Scientist: An arginine stands out on a helix of KhpA, a bacterial RNA-binding protein, at a site that also takes in nonpolar helical residues, a loop and a strand. KhpA is our target, and the binder is a nanobody.

The target sequence is: MKDLLYAIAAGLVEDKSAINITEDEPDEEGVIVFHLNVAPDDMGRVIGKQGRIAKALRTIMRAGAAKKDQKVSVTIE

The starting nanobody is: QLQLVESGGGLVQAGGSMRLSCAASRNTRGYEVGWHRQAPGKQRELVAKISDGEITYADSVKGRFTISRDNTKNTVYLQMNSLKVEDTAVYYCAALDFRTDVTYWGQGTQVTVSS

The two are predicted to dock like this:
Amino acid sequence: MKDLLYAIAAGLVEDKSAINITEDEPDEEGVIVFHLNVAPDDMGRVIGKQGRIAKALRTIMRAGAAKKDQKVSVTIE
Amino acid sequence: QLQLVESGGGLVQAGGSMRLSCAASRNTRGYEVGWHRQAPGKQRELVAKISDGEITYADSVKGRFTISRDNTKNTVYLQMNSLKVEDTAVYYCAALDFRTDVTYWGQGTQVTVSS
């Protein structure tokens, strides 16, 4: 799942070197939280107008996780 | 965390007007802020929402309700005109944080429209 999130973010940002992804231990419900850090100037590209890009990113991540019977959440920082 | 406090609710006669306020504890830039309502025995439903100048209304309130945002006061307003008995509900302010996908809710304010 980490590689998928990186691939998505790398397609959106100008500064790929600032991409940093950390993964929490699963919580009590089994949800794995991914923390996506990007350069400040790239935050708008990852969020998109009215959050549309962030919503699409989350949809892709949930679809990929469902194939592995996993629950995921993404926080963009 | 983000805190939302609704005010302005109360009792009003049908045909009347009322303005609800949603005061946020901080700037809501990057949030989608809106009003939802829940009538007794019904599911909570979207009334109106605003993000970056894009506004959406439920069909049942179009032309009667207006949502607006004052970013200098961190406040979102719902102006309700031509109120009907069926507008009676608890009205909740909600803010969706696009960064975390977390929705914050206020405690709600009662609006009662009497005939």

How do they meet?

Colleague: The structures and binding outcomes here are all computed, not measured. Numbering runs sequentially along each chain, with no antibody scheme. Your arginine is the target's Arg58. In the binder's CDR3 loop, Asp101 rests against it, while Phe98 and Arg99 hydrogen-bond to it through their backbones. Phe98 also lies against the target's Ile47, Gln50, Gly51 and Lys55, and Arg99 pairs backbone to backbone with target Ile76. In CDR2, Glu54 touches target Gln50 and forms a salt bridge with target Arg52.

Scientist: Does the first trial, Glu32→Leu/Ser51→Arg/Arg99→Asp, weaken or strengthen the binder's association with the target?

Colleague: It is predicted to weaken it. Binder Glu32 and Ser51 only graze the target, at Lys55 and Gln50 respectively, whereas Arg99 bonds to its Arg58 and Ile76. The variant cannot be placed reliably, so contacts cannot tell us which change is responsible.

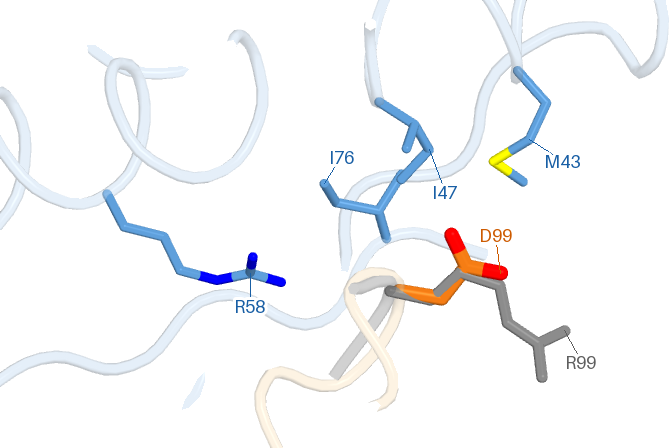
Arg99→Asp, overlaid on the earlier design's pose, with the old side chain gray, the new one orange, and target Met43, Ile47, Arg58 and Ile76 blue. Only one of the repeated predictions is pictured each time, with dashes for its possible hydrogen bonds; the text counts only contacts that most of the models share.

Scientist: Does Asp101→Asn do anything to binding at all?

Colleague: Yes, it weakens predicted binding. Aspartate sits against target Arg58, and with its neutral lookalike the binder has no dependable placement. I infer that negative charge is useful beside that arginine.

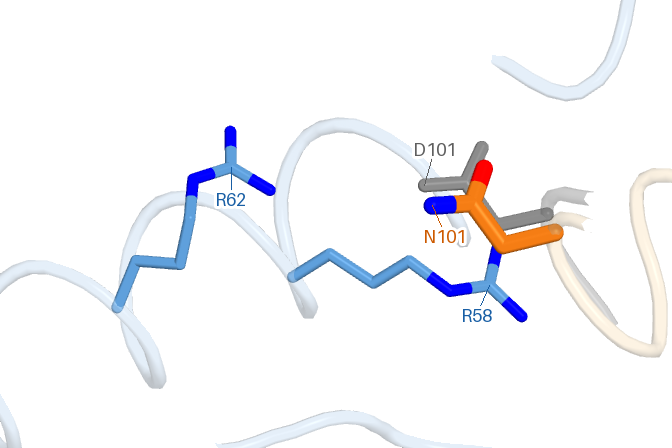
Asp101→Asn with target Arg58 and Arg62.

Scientist: Does Glu54→Ile/Thr100→Pro/Asp101→Pro improve complementarity at the interface?

Colleague: No, modelled binding worsens, and the pose is uncertain. Isoleucine cannot keep Glu54's salt bridge to target Arg52. Prolines may also constrain CDR3, where Thr100 brushes the target's Arg58, Val74 and Thr75 and Asp101 leans on Arg58. Any of these could contribute.

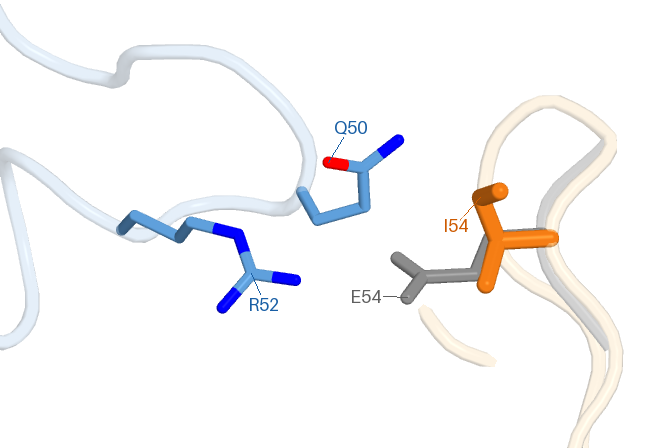
Glu54→Ile, overlaid on the earlier design's pose, with target Gln50 and Arg52.

Scientist: Tell me whether Asp101→Glu affects how the nanobody binds.

Colleague: It seems to: predicted binding weakens. Glutamate keeps the charge that aspartate holds against target Arg58, but it is a carbon longer, and no convincing complex emerges. Apparently reach matters as well as charge.

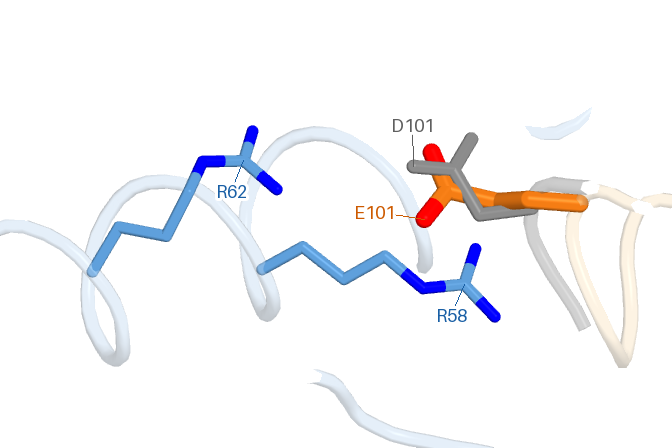
Asp101→Glu with target Arg58 and Arg62.

Scientist: Is the Gly30→Tyr variant going to bind the target worse?

Colleague: No, it is expected to bind far better. Glycine at this CDR1 position makes no lasting contact, whereas tyrosine covers the target's helical Met43, Gly44 and Ile47. Gly44 has no side chain, which plausibly leaves room for a ring between nonpolar neighbours. Binder Asp52 also gains a hydrogen bond to the backbone of target Gln50, and Arg99 settles against target Ile47. This becomes the parent sequence, the one that further changes build on.

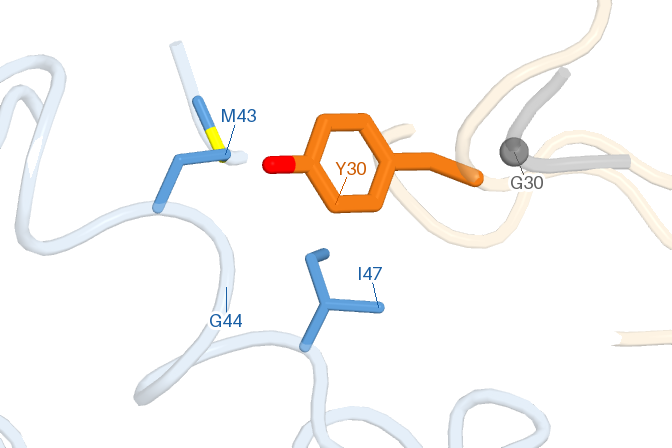
Gly30→Tyr with target Met43, Gly44 and Ile47.

Scientist: Does Ser51→Ile/Phe98→Ile/Arg99→Pro weaken or strengthen the association?

Colleague: It weakens it, by the prediction. Ile51 still touches target Gln50, but Ile98 gives up the ring's contacts with Gln50 and Gly51, and Pro99 loses the arginine's contact with target Met43. CDR3's backbone bonds survive, and salt bridges appear from binder Glu32 and Asp101 to target Lys55 and Arg58, respectively. The lost packing may outweigh them.

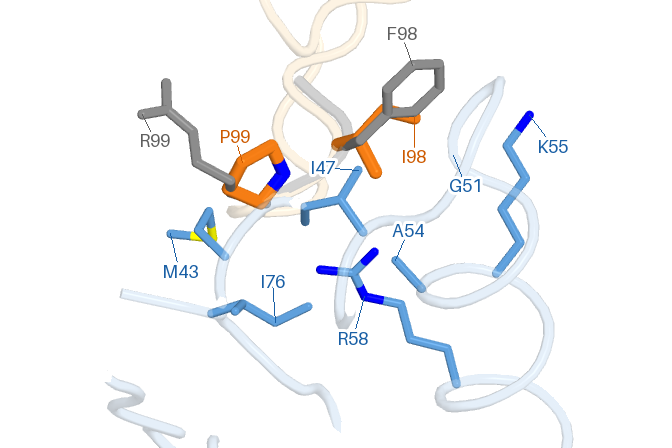
Arg99→Pro/Phe98→Ile with target Met43, Ile47, Gly51, Arg58 and Ile76 among the residues drawn.

Scientist: Does Phe98→Leu alone do anything to binding?

Colleague: Yes, computed binding weakens. Leucine retains the target's Ile47 and Gly51 and the backbone bond to Arg58, but misses Gln50. Although binder Glu32 gains a salt bridge to target Lys55, the broader ring seems to suit this surface better.

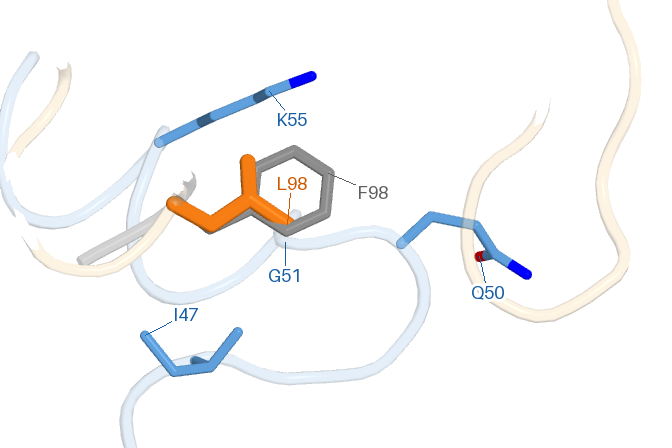
Phe98→Leu with target Ile47, Gln50, Gly51 and Lys55.

Scientist: Does Phe98→Val improve the fit with the target?

Colleague: No, predicted binding is much worse. Valine likewise loses target Gln50 while the Glu32 salt bridge appears, and binder Tyr30 also slips off target Gly44. A short, branched side chain may fill this space so poorly that the neighbouring packing suffers.

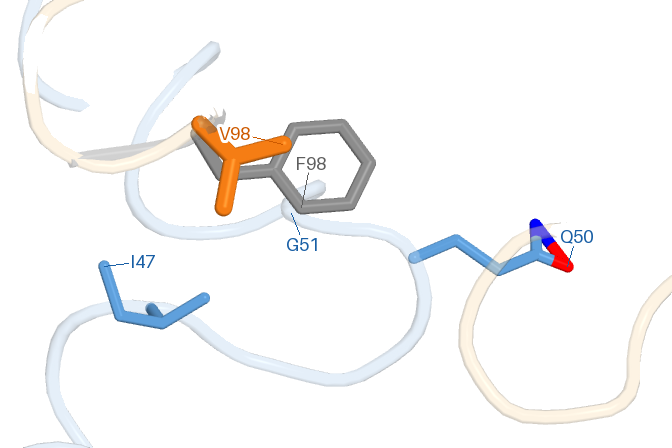
Phe98→Val with target Ile47, Gln50 and Gly51.

Scientist: Tell me whether Ser51→His affects binding.

Colleague: It seems to: binding weakens in the model. Serine simply touches target Gln50; histidine adds a hydrogen bond to its backbone and reaches target Lys49. But binder Asp52 loses its own bond to that backbone, and Tyr30 loses target Gly44. The larger residue may gain its contacts at their expense.

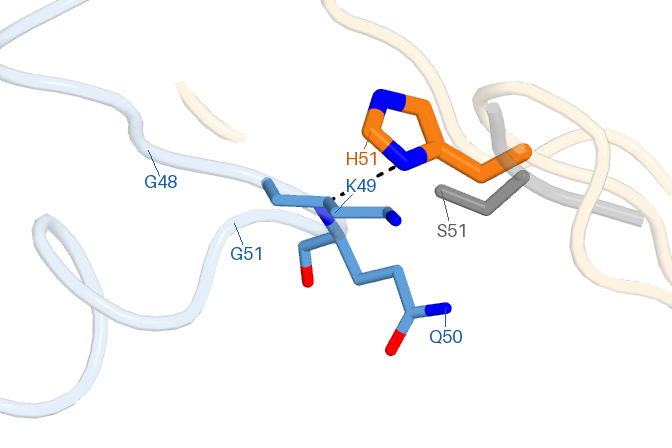
Ser51→His with target Gly48, Lys49, Gln50 and Gly51.

Scientist: Is Ser51→Ala going to bind worse?

Colleague: No, it is predicted to bind better. Alanine keeps the contact with target Gln50, and neighbouring binder Asp52 now rests against target Lys49. Perhaps a small side chain without a hydroxyl lets CDR2 sit more snugly on that loop. Ala51 joins Tyr30 in the parent sequence.

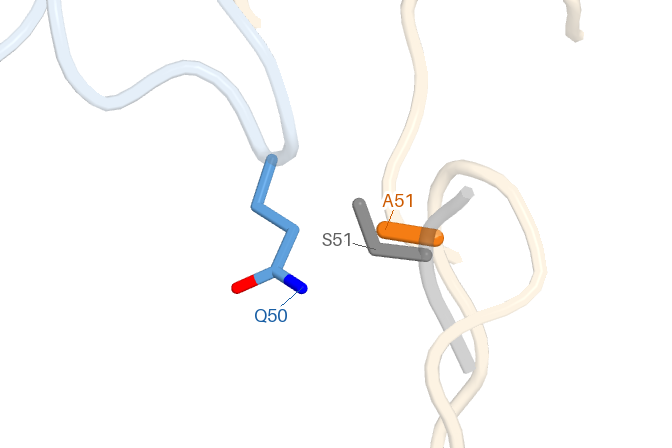
Ser51→Ala with target Gln50.

Scientist: On this parent sequence, does Phe98→Leu weaken or strengthen the association?

Colleague: It greatly weakens the modelled association. Leucine again falls short of target Gln50. Binder Glu54 picks up a hydrogen bond to that glutamine and Glu32 a salt bridge to target Lys55, but these polar gains appear to be no substitute for the ring.

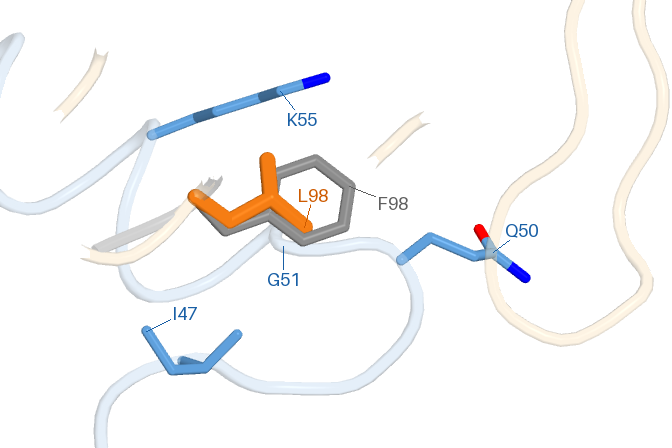
Phe98→Leu with target Ile47, Gln50, Gly51 and Lys55.

Scientist: Does Ala51→Glu/Asp52→Thr/Phe98→Gln make any difference to binding?

Colleague: Yes, expected binding falls sharply. Binder Glu51 and Gln98 both hydrogen-bond to the backbone of target Gln50, and Glu54 bonds to that residue too. However, Thr52 loses aspartate's hold on target Lys49 and Gln50, and Gln98 leaves target Ile47. Hydrogen bonds must compete with water, so the new ones may repay little of that loss.

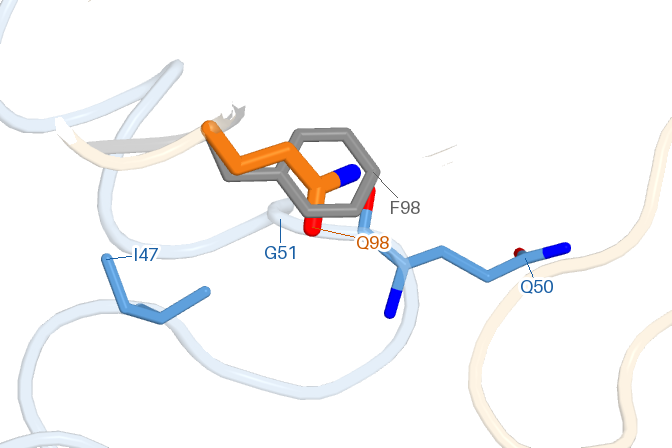
Phe98→Gln with target Ile47, Gln50 and Gly51.

Scientist: Does Tyr30→Phe/Glu54→Tyr/Ile55→Pro improve complementarity?

Colleague: Yes, predicted binding improves, and all three changes enter the parent sequence. Phe30 covers the same target Met43, Gly44 and Ile47, Tyr54 touches target Gln50 as glutamate does, and position 55 makes no steady contact either way. The contacts don't explain the gain, and no single change can claim it.

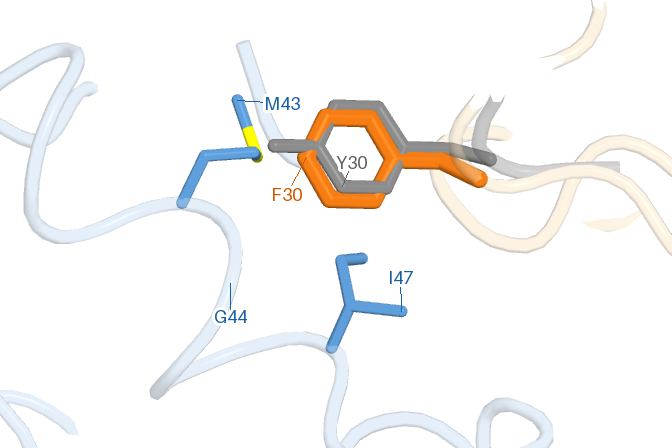
Tyr30→Phe with target Met43, Gly44 and Ile47.

Scientist: Tell me whether Phe30→Thr/Asp52→Asn/Asp101→His affects binding.

Colleague: It seems to: computed binding is far weaker, with no trustworthy pose. The trial removes the ring from the target's Met43 patch, along with the negative charges beside its Lys49 and Arg58. Each loss could matter, but they cannot be separated here.

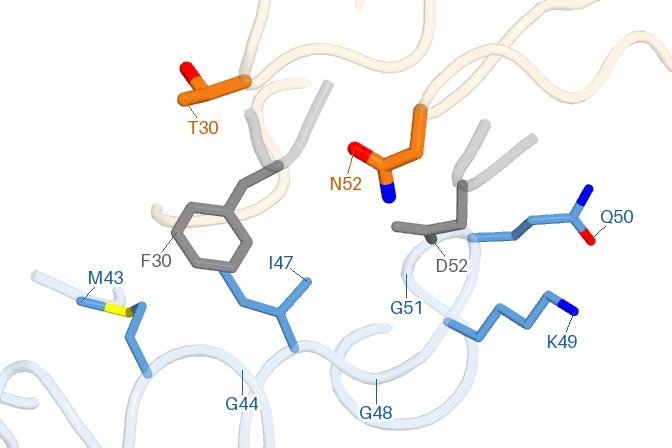
Asp52→Asn/Phe30→Thr with target Met43, Gly44 and Ile47 through Gly51.

Scientist: Is Asp101→Gln on its own going to bind worse?

Colleague: Yes, far worse in the prediction. Aspartate rests on target Arg58, whereas the glutamine variant cannot be positioned with confidence. Glutamine is both neutral and longer, which fits the idea that this spot favors a short acid.

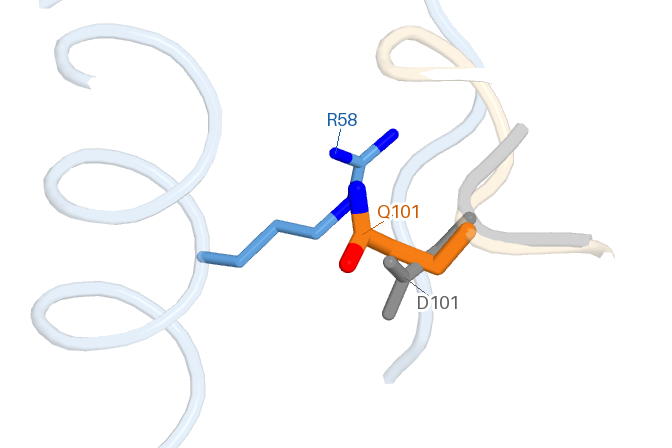
Asp101→Gln, overlaid on the earlier design's pose, with target Arg58.

Scientist: Does Phe30→Tyr/Tyr54→His/Phe98→Tyr weaken or strengthen the association?

Colleague: Neither; predicted binding is about the same, so the parent sequence stays. Tyr30 keeps the same contacts, and His54 stays on target Gln50 while adding a hydrogen bond to Lys49. Tyr98 adds contact with target Lys55 and a bond to Gln50's backbone. Keeping rings at all three positions may preserve the packing, though the changes could also offset one another.

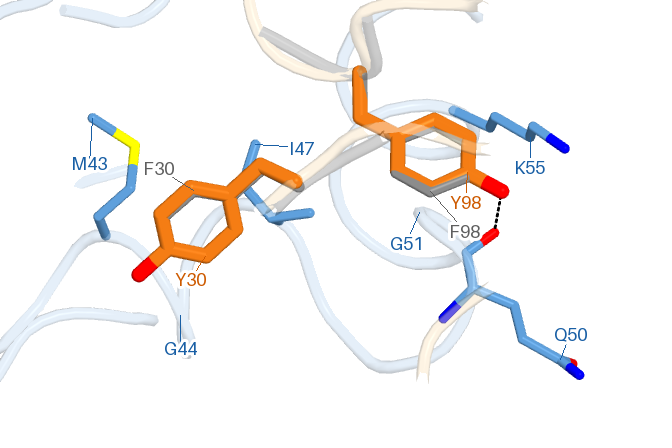
Phe98→Tyr/Phe30→Tyr with target Met43, Gly44, Ile47, Gln50, Gly51 and Lys55.

Scientist: Does Phe30→Leu/Asp52→Tyr/Asp101→Glu do anything to binding?

Colleague: Yes, it is expected to weaken it severely. The binder loses its ring over target Gly44, puts bulk where Asp52 meets target Lys49 and Gln50, and lengthens the acid beside Arg58. The resulting pose is too uncertain to describe new contacts. Only Asp101→Glu also has a trial of its own, which is unfavorable too.

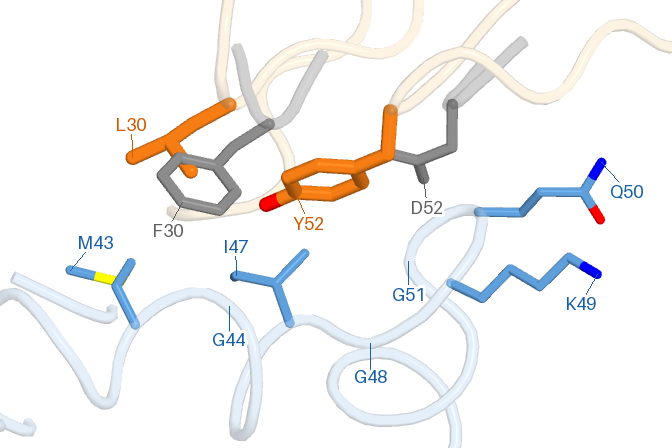
Asp52→Tyr/Phe30→Leu with target Met43, Gly44 and Ile47 through Gly51.

Scientist: Which design ranks highest overall?

Colleague: The one carrying Gly30→Phe/Ser51→Ala/Glu54→Tyr/Ile55→Pro relative to the start. It is predicted to bind far better than the starting nanobody, and its interface is modelled with confidence.

Its sequence is: QLQLVESGGGLVQAGGSMRLSCAASRNTRFYEVGWHRQAPGKQRELVAKIADGYPTYADSVKGRFTISRDNTKNTVYLQMNSLKVEDTAVYYCAALDFRTDVTYWGQGTQVTVSS

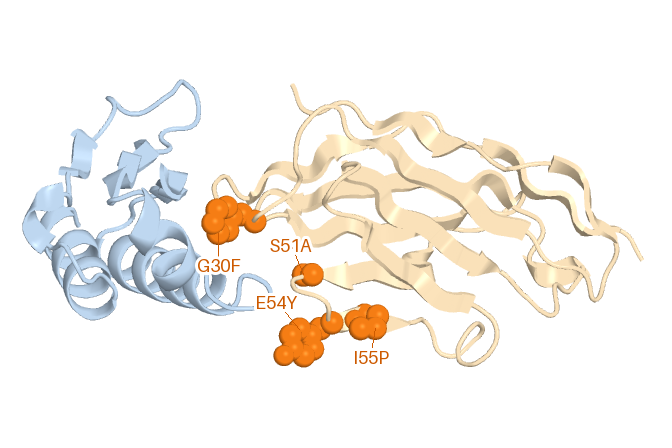
The whole final complex, with the target pale blue, the binder pale orange, and side chains that differ from the start as orange spheres.

Scientist: What does this target want from a binder?

Colleague: The predictions favor aromatic rings at binder positions 30 and 98, the first over the target's Met43, Gly44 and Ile47, the second against its Ile47, Gln50 and Gly51. Phenylalanine serves at both, and tyrosine appears compatible. They also favor aspartate at 101 beside target Arg58, with the backbone at 98 and 99 bonding to that arginine and 99 pairing with target Ile76. Arg99 adds packing against target Met43 and Ile47, though no trial isolates its side chain.

In CDR2, they favor a small alanine at 51, next to an Asp52 that holds the target's Lys49 and Gln50. Tyr54 and Pro55 have support only as a group with Phe30. They disfavor aliphatic replacements at 98, bulk at 51, and a neutral or longer residue at 101. In these models, extra hydrogen bonds and salt bridges do not make up for lost aromatic packing.